# Fitting a minibinder to an HNH endonuclease

The binder covers a patch of strands and loops on an HNH endonuclease from Caudoviricetes, where aromatic side chains lie among positively charged ones. It is a helical minibinder of 92 residues that meets this surface mainly through helices 1 and 3.

Target sequence: MIEVWRTIAEFPMYEIEKTSKRIRNTHTKRILKPNKPHMYGLRKDFKYYMRSANILHADTFIRPHDDGSLWRTVPEFENYEMNEDGEVRHKRSLRKLFKMWYGNVDCVNFWRDGKTHTRSVSPLLRKIWSEEAA

Starting binder: MTDEELAMLILRKMIAFQTRMLTKVNEFDEGDYSAKQLEDFRKDYEAANKEFSKDLQYALRKVKEPDSQKILKKILQKNQELEQKMEDFFNQ

Co-folded model of the target and the binder:
Amino acid sequence: MIEVWRTIAEFPMYEIEKTSKRIRNTHTKRILKPNKPHMYGLRKDFKYYMRSANILHADTFIRPHDDGSLWRTVPEFENYEMNEDGEVRHKRSLRKLFKMWYGNVDCVNFWRDGKTHTRSVSPLLRKIWSEEAA
Amino acid sequence: MTDEELAMLILRKMIAFQTRMLTKVNEFDEGDYSAKQLEDFRKDYEAANKEFSKDLQYALRKVKEPDSQKILKKILQKNQELEQKMEDFFNQ
């Protein structure tokens, strides 16, 4: 198995592995233990920060090569964005939302204000991409 | 119960099951949680998916009407996609 380790830009003392999302010290190569699932305590400038491995991974391996013009913010749900194909993802983690099939339409479940909001994909796609989808 | 009624029952069960699971995933993405809470959720998901899969497999064997079979095959595809998403969620 070939491991790919890359420096975390916000915390240059640490590296993150592309597949496993494990985090290690850049100099000692000691692999860190998470404080809780997917959450790591990282040090910078003599301060301690809690960070999500999922967000650090997205920032390190995905976002530098991501074309932001392919994604537009979903109205009402500022933490989410949609592409021309109707895929929806969370802006920070880049986790794509699951499309639920309601018999004749695809829907996605947004999380806002502590609860789930269901929306049909096609009306959102038209609203967000109508000029370029036409 | 007709083939169509059975297929639509399975669809309603899938929607309820997937909505409950994805709501919990969102709670874990947005909240503070313990390893025990995550493990309890994994067990809940595995039990719920086992029960739904039994109902789906029964319906797949029972239903003969072609349009109802098509609905059930789509439900199977969507559940396989959810299974992969949940595996990725728990193992990352």

All structures and binding outcomes here are computed, not measured. Each round makes swaps in the best design so far, called the reference. Residues belong to the binder unless marked as the target's.

## Round 1

Q18 in helix 1 rests on target F98, and terminal Q92 on target H38. What do Q18M and Q92K do to binding?

Prediction: They impair it. M18 adds target M100, but L22 loses that contact and K92 has no steady partner. Either swap could be responsible.

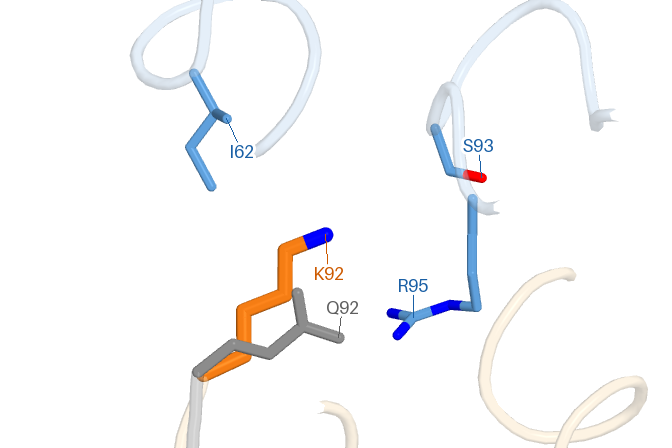
Q92K near target I62, S93 and R95, with the old binder overlaid on the new pose, the old side chain gray, the new orange and target residues blue. In every panel, a dashed line is a polar contact in that particular model; some don't hold up in repeat predictions, and the text doesn't count them.

## Round 2

Loop residue D32 forms a salt bridge with target K36, I71 in helix 3 touches target W101, and Q92 meets target H38. Would D32R, I71Q and Q92E bind better or worse?

Prediction: Far worse, with no reliable placement on the target. Arginine facing lysine and a polar group against tryptophan are both plausible causes.

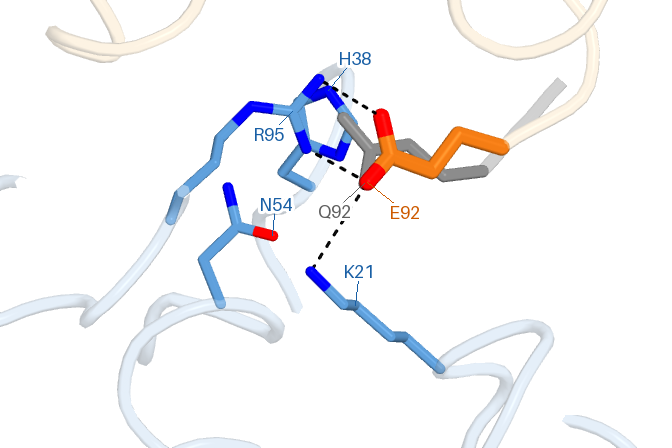
Q92E with target H38, N54 and R95.

## Round 3

Q18 and I71 lie against target F98 and W101, respectively. Is the Q18E, I71M variant worth synthesizing for tighter binding?

Prediction: No, it probably binds far worse. No dependable pose emerges; a charge beside the target's aromatic loop may be costly.

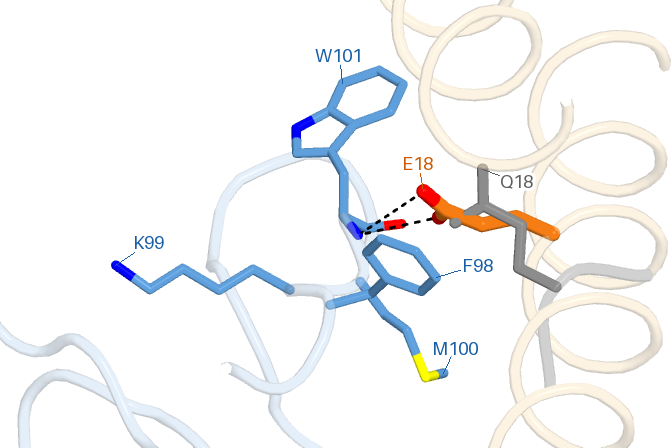
Q18E with target F98, M100 and W101.

## Round 4

In helix 1, M14 grazes target W101 and E30 leans on target W111; loop residue S34 skims target P37. How would affinity compare with M14L, E30I and S34A?

Prediction: Much lower. The bound arrangement is uncertain, so contacts cannot explain the loss.

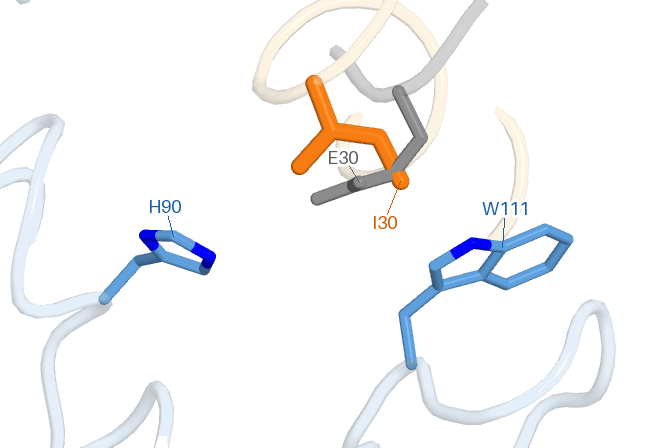
E30I with target H90 and W111.

## Round 5

E27 in helix 1 contacts target W111, and L82 in helix 3 contacts target F98. How do E27K and L82F affect binding?

Prediction: They improve it, and both carry forward. Each keeps its partner while the pose shifts, bringing I15 onto target M100 and giving E30 a hydrogen bond to target H90. Lysine against tryptophan and ring against ring may both help.

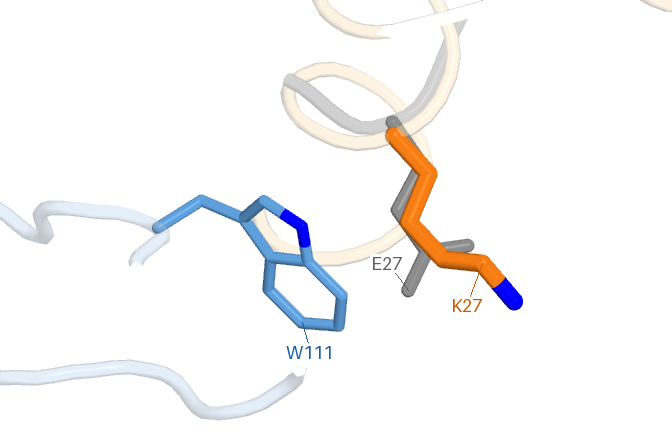
E27K beside target W111, with the old binder overlaid on the new pose.

## Round 6

In helix 1, L22 covers target F98 and M100, while E30 hydrogen-bonds to target N79 and H90 and touches target W111. Would L22N with E30D bind better or worse?

Prediction: Better, making this the reference. N22 hydrogen-bonds to target N109 and D30 to target W111, while D32 pairs with target K36. Well-placed polar groups may outweigh the lost hydrophobic contact.

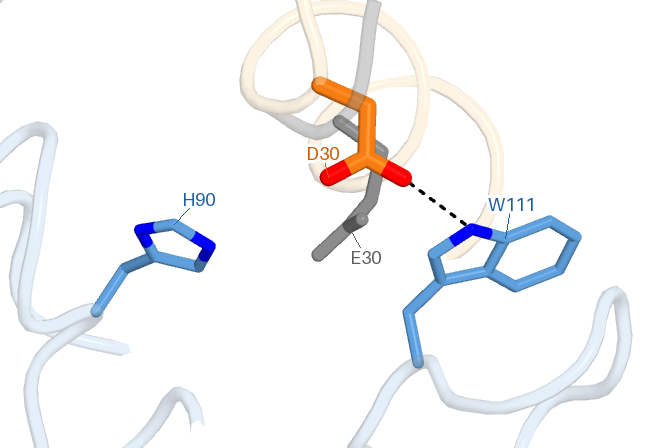
E30D with target H90 and W111, the old binder overlaid on the new pose.

## Round 7

N22 hydrogen-bonds and packs against target N109; loop residue Y33 brushes target K36 and P37. Is N22D with Y33F worth making for tighter binding?

Prediction: No, it probably binds worse. D22 keeps the hydrogen bond without the packing, F33 has no stable contact, and the D32 salt bridge disappears. Position 22 may prefer a neutral amide, though the missing tyrosine hydroxyl could also matter.

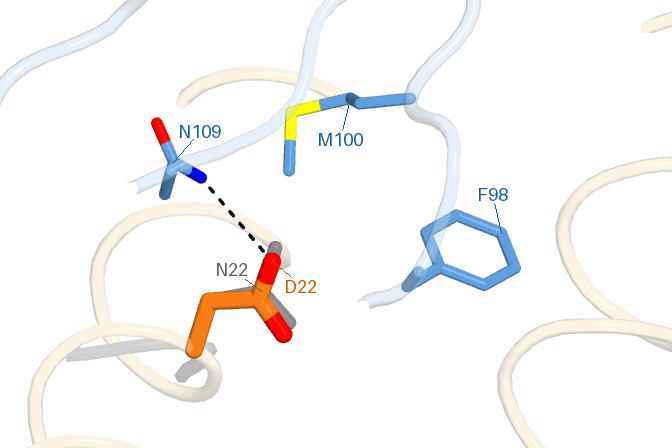
N22D with target F98, M100 and N109.

## Round 8

L11 in helix 1 touches target W101, and N22 bonds to target N109. Imagine changing only L11F and N22L: how would affinity compare?

Prediction: Lower than the reference. F11 adds target Y102, and L22 returns to target F98 and M100. Leucine cannot make asparagine's hydrogen bond, a likely cost that fits round 6.

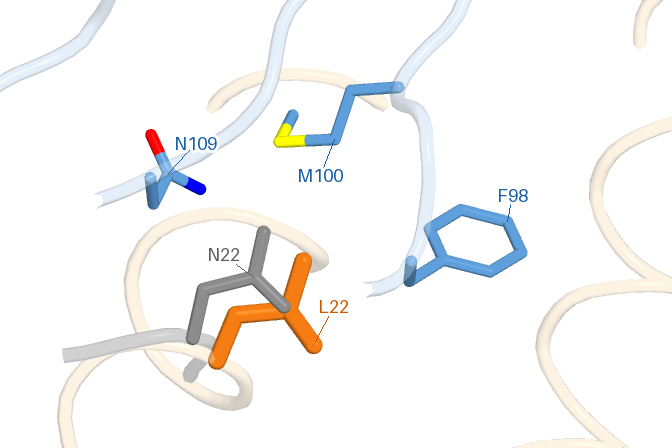
N22L with target F98, M100 and N109.

## Round 9

Along helix 1, I15 meets target M100 and Y102, K27 meets target W111, and D29 forms a salt bridge with target R95. What do I15L, K27F and D29Y do to binding?

Prediction: They impair it. The pose shifts: L15 keeps its partners, F27 hardly reaches the tryptophan, and Y29 gains a backbone hydrogen bond to target R51. Losing the salt bridge may contribute.

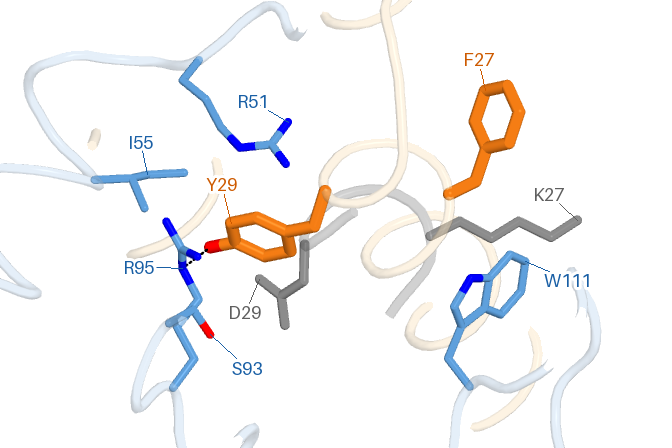
D29Y and K27F with target R51, R95 and W111.

## Round 10

I15 sits on target M100 and Y102, K78 in helix 3 touches target W101, and Q92 now hydrogen-bonds to target R95. Would I15M, K78V and Q92M bind better or worse?

Prediction: Worse than the reference. M15 adds target C107, V78 stays on the tryptophan, and M92 moves to target N54. The added packing may not repay the lost hydrogen bond.

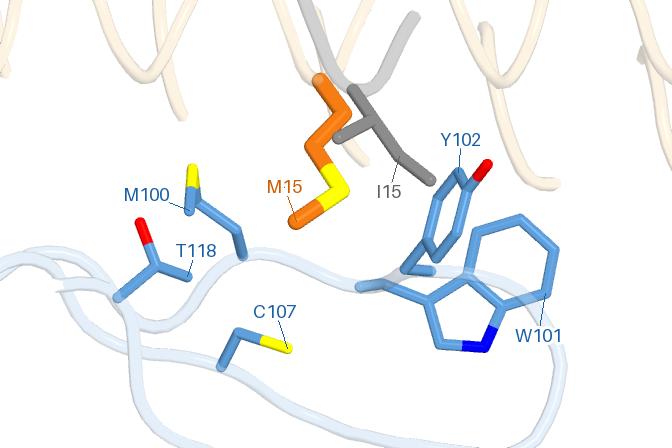
I15M with target M100, Y102 and C107.

## Round 11

L11 touches target W101, while Q57 in helix 2 and loop residue E65 have no steady partners. Are L11F, Q57E and E65D worth making for tighter binding?

Prediction: Probably not; binding looks unchanged. F11 again adds target Y102 while I75 loses target W101, perhaps an even trade. This points toward N22L as the liability in round 8.

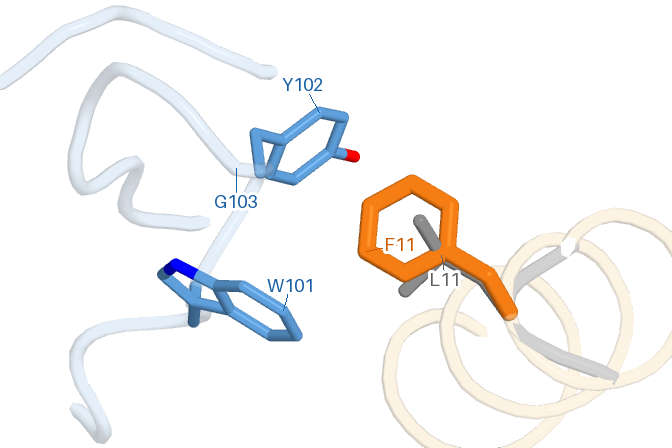
L11F with target W101 and Y102, the old binder overlaid on the new pose.

## Round 12

I15 contacts target M100 and Y102, and S34 grazes target P37. How would affinity compare with just I15W and S34A?

Prediction: Roughly unchanged, so the reference stays. W15 also reaches target C107 and T118, A34 has no lasting contact, and I75 loses target W101. There seems to be room for bulk here, without a clear reward.

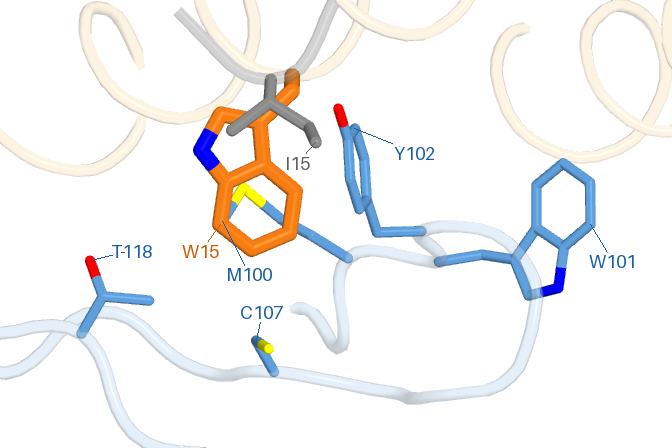
I15W with target M100, Y102, C107 and T118.

## Round 13

L11 meets target W101, and N22 target N109. K85 in helix 3 touches target F98 and hydrogen-bonds to the backbone of target K96. How do L11N, N22W and K85H affect binding?

Prediction: They impair it greatly. N11 bonds to the backbone of target W101, W22 lies on target L97 and F98, and H85 keeps only target F98. The hydrogen bonds lost at 22 and 85 are plausible causes.

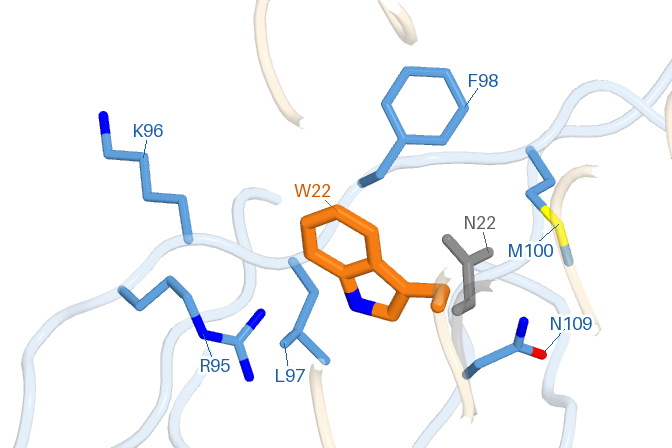
N22W with target L97, F98 and N109.

## Round 14

D29 pairs with target R95, while Y33 lightly touches target K36 and P37. Would D29Q with Y33D bind better or worse?

Prediction: Far worse. The binder shifts, Q29 touches target H90 and R95 without a salt bridge, and D33 finds no steady partner. D30 and D32 also lose their polar links, suggesting a wider disruption.

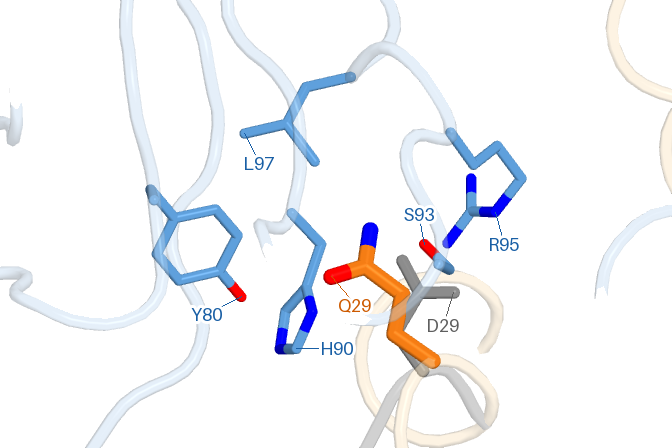
D29Q with target H90, S93 and R95, the old binder overlaid on the new pose.

## Round 15

In helix 3, F82 lies against target F98 and F89 against target R95. Is F82Q with F89M worth synthesizing for tighter binding?

Prediction: No, it probably binds far worse. Both keep their partners, but the D30 hydrogen bond and D32 salt bridge vanish. Flat rings may fit phenylalanine and arginine better than flexible chains do.

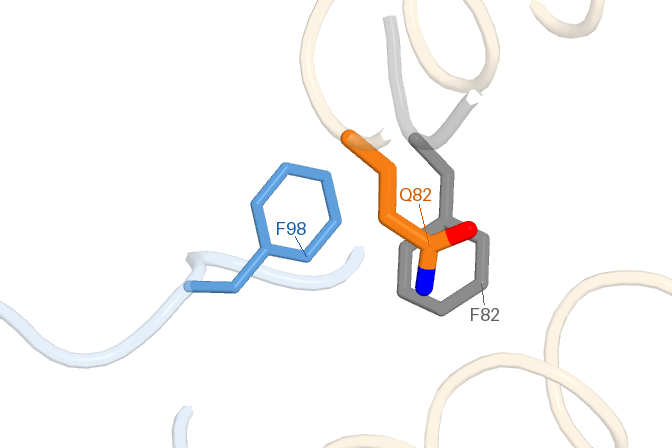
F82Q beside target F98.

## Round 16

D32 pairs with target K36; in helix 3, I75 touches target W101 and E81 target F98. Imagine D32W, I75F and E81L together: how would affinity compare?

Prediction: Much lower, with no trustworthy pose. Removing two acids near a basic surface, or crowding the target's tryptophan, could explain it.

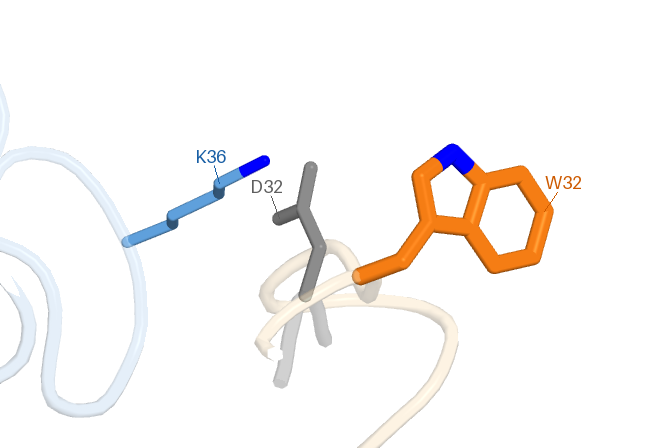
D32W beside target K36.

## Round 17

M14 just reaches target W101, and D30 hydrogen-bonds to target W111. What do M14F and D30L do to binding?

Prediction: They impair it greatly. Each new side chain settles against its tryptophan, but I15, N22 and N26 lose packing contacts. Position 30 may need a polar group, or F14 may unsettle helix 1.

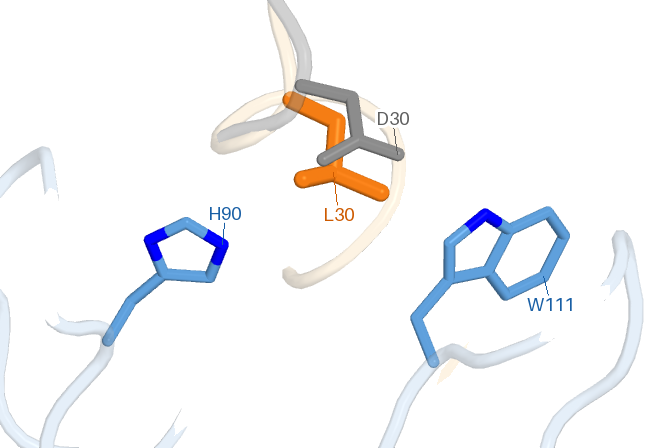
D30L with target H90 and W111.

## Round 18

F28 in helix 1 has no steady target contact, I75 touches target W101, and K85 meets target F98 and the backbone of target K96. Would F28M, I75L and K85Y bind better or worse?

Prediction: Better, and all three carry forward. M28 stays unengaged, L75 keeps its partner, and Y85 rests on target F98, joined by K78. D30 switches its hydrogen bond from target W111 to target N79. Fuller aromatic packing may outweigh losing the K85 hydrogen bond and D32 salt bridge.

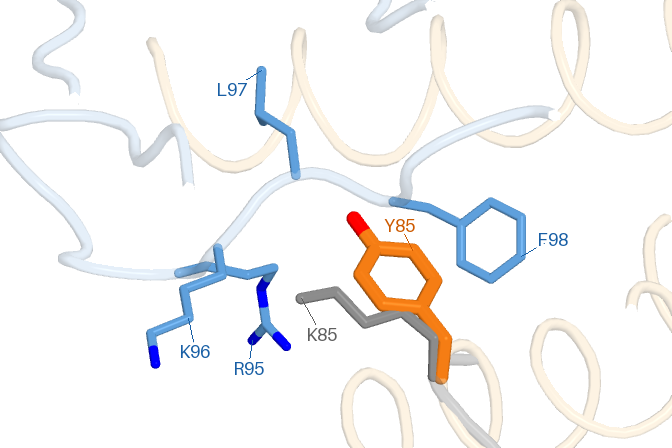
K85Y with target K96, L97 and F98, the old binder overlaid on the new pose.

## Round 19

D29 touches target H90, hydrogen-bonds to target S93 and pairs with target R95; loop residue G31 skims target R92. Is D29V with G31E worth making for tighter binding?

Prediction: Probably not; binding looks unchanged. V29 keeps only target H90, E31 grazes target W111, and Y85 gains a hydrogen bond to the backbone of target K96. The salt bridge seems dispensable here, so its loss alone may not explain rounds 9 and 14.

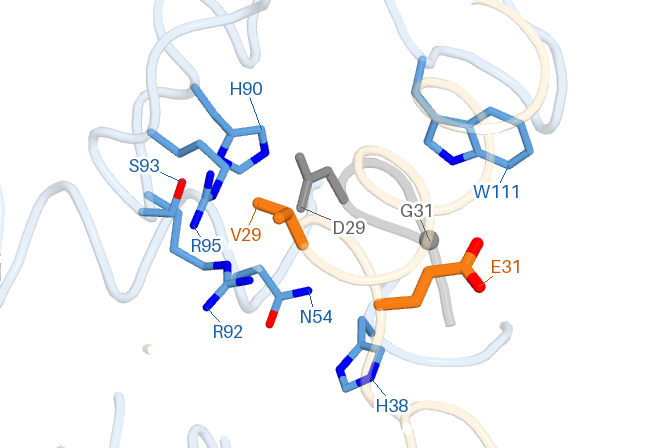
D29V and G31E with target H90, R92, R95 and W111.

## The best design

The reference from round 18 is the best overall and is predicted to bind far better than the start. It carries L22N, E27K, F28M, E30D, I75L, L82F and K85Y.

Final binder: MTDEELAMLILRKMIAFQTRMNTKVNKMDDGDYSAKQLEDFRKDYEAANKEFSKDLQYALRKVKEPDSQKILKKLLQKNQEFEQYMEDFFNQ

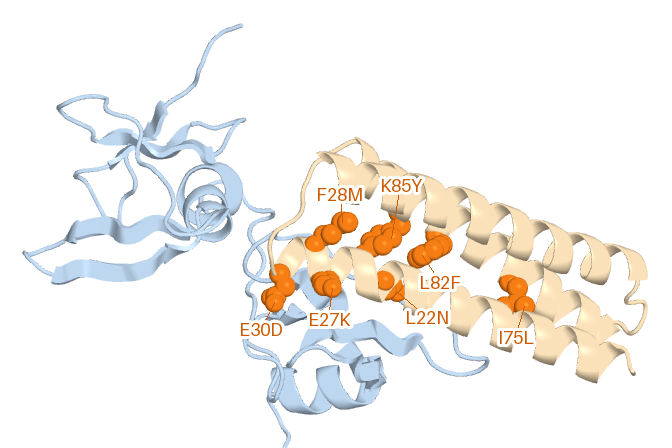
The final complex, with the target pale blue, the binder pale orange and side chains that differ from the start as orange spheres.

## What this target wants

Because swaps come in groups, preferences at single positions remain inferences. Along helix 3, the predictions favor aromatic rings: F82 and Y85 against target F98, and F89 against target R95. Medium-sized hydrophobic side chains at 11, 71 and 75 suit target W101, while I15 covers target M100 and Y102. Extra bulk at 11 or 15 adds contacts without a clear predicted gain.

Farther along helix 1, the predictions favor polar chemistry: asparagine at 22 for target N109, lysine at 27 against target W111, and aspartate at 30 near target N79, H90 and W111. D29 suits target R95, although valine is tolerated alongside G31E.

The predictions disfavor designs with hydrophobic residues at 22 or 30, acids at 18 or 22, glutamine at 71 or 82, or arginine or tryptophan at 32. Every variant that replaces Y33 or Q92 also fares worse, so both are best left in place.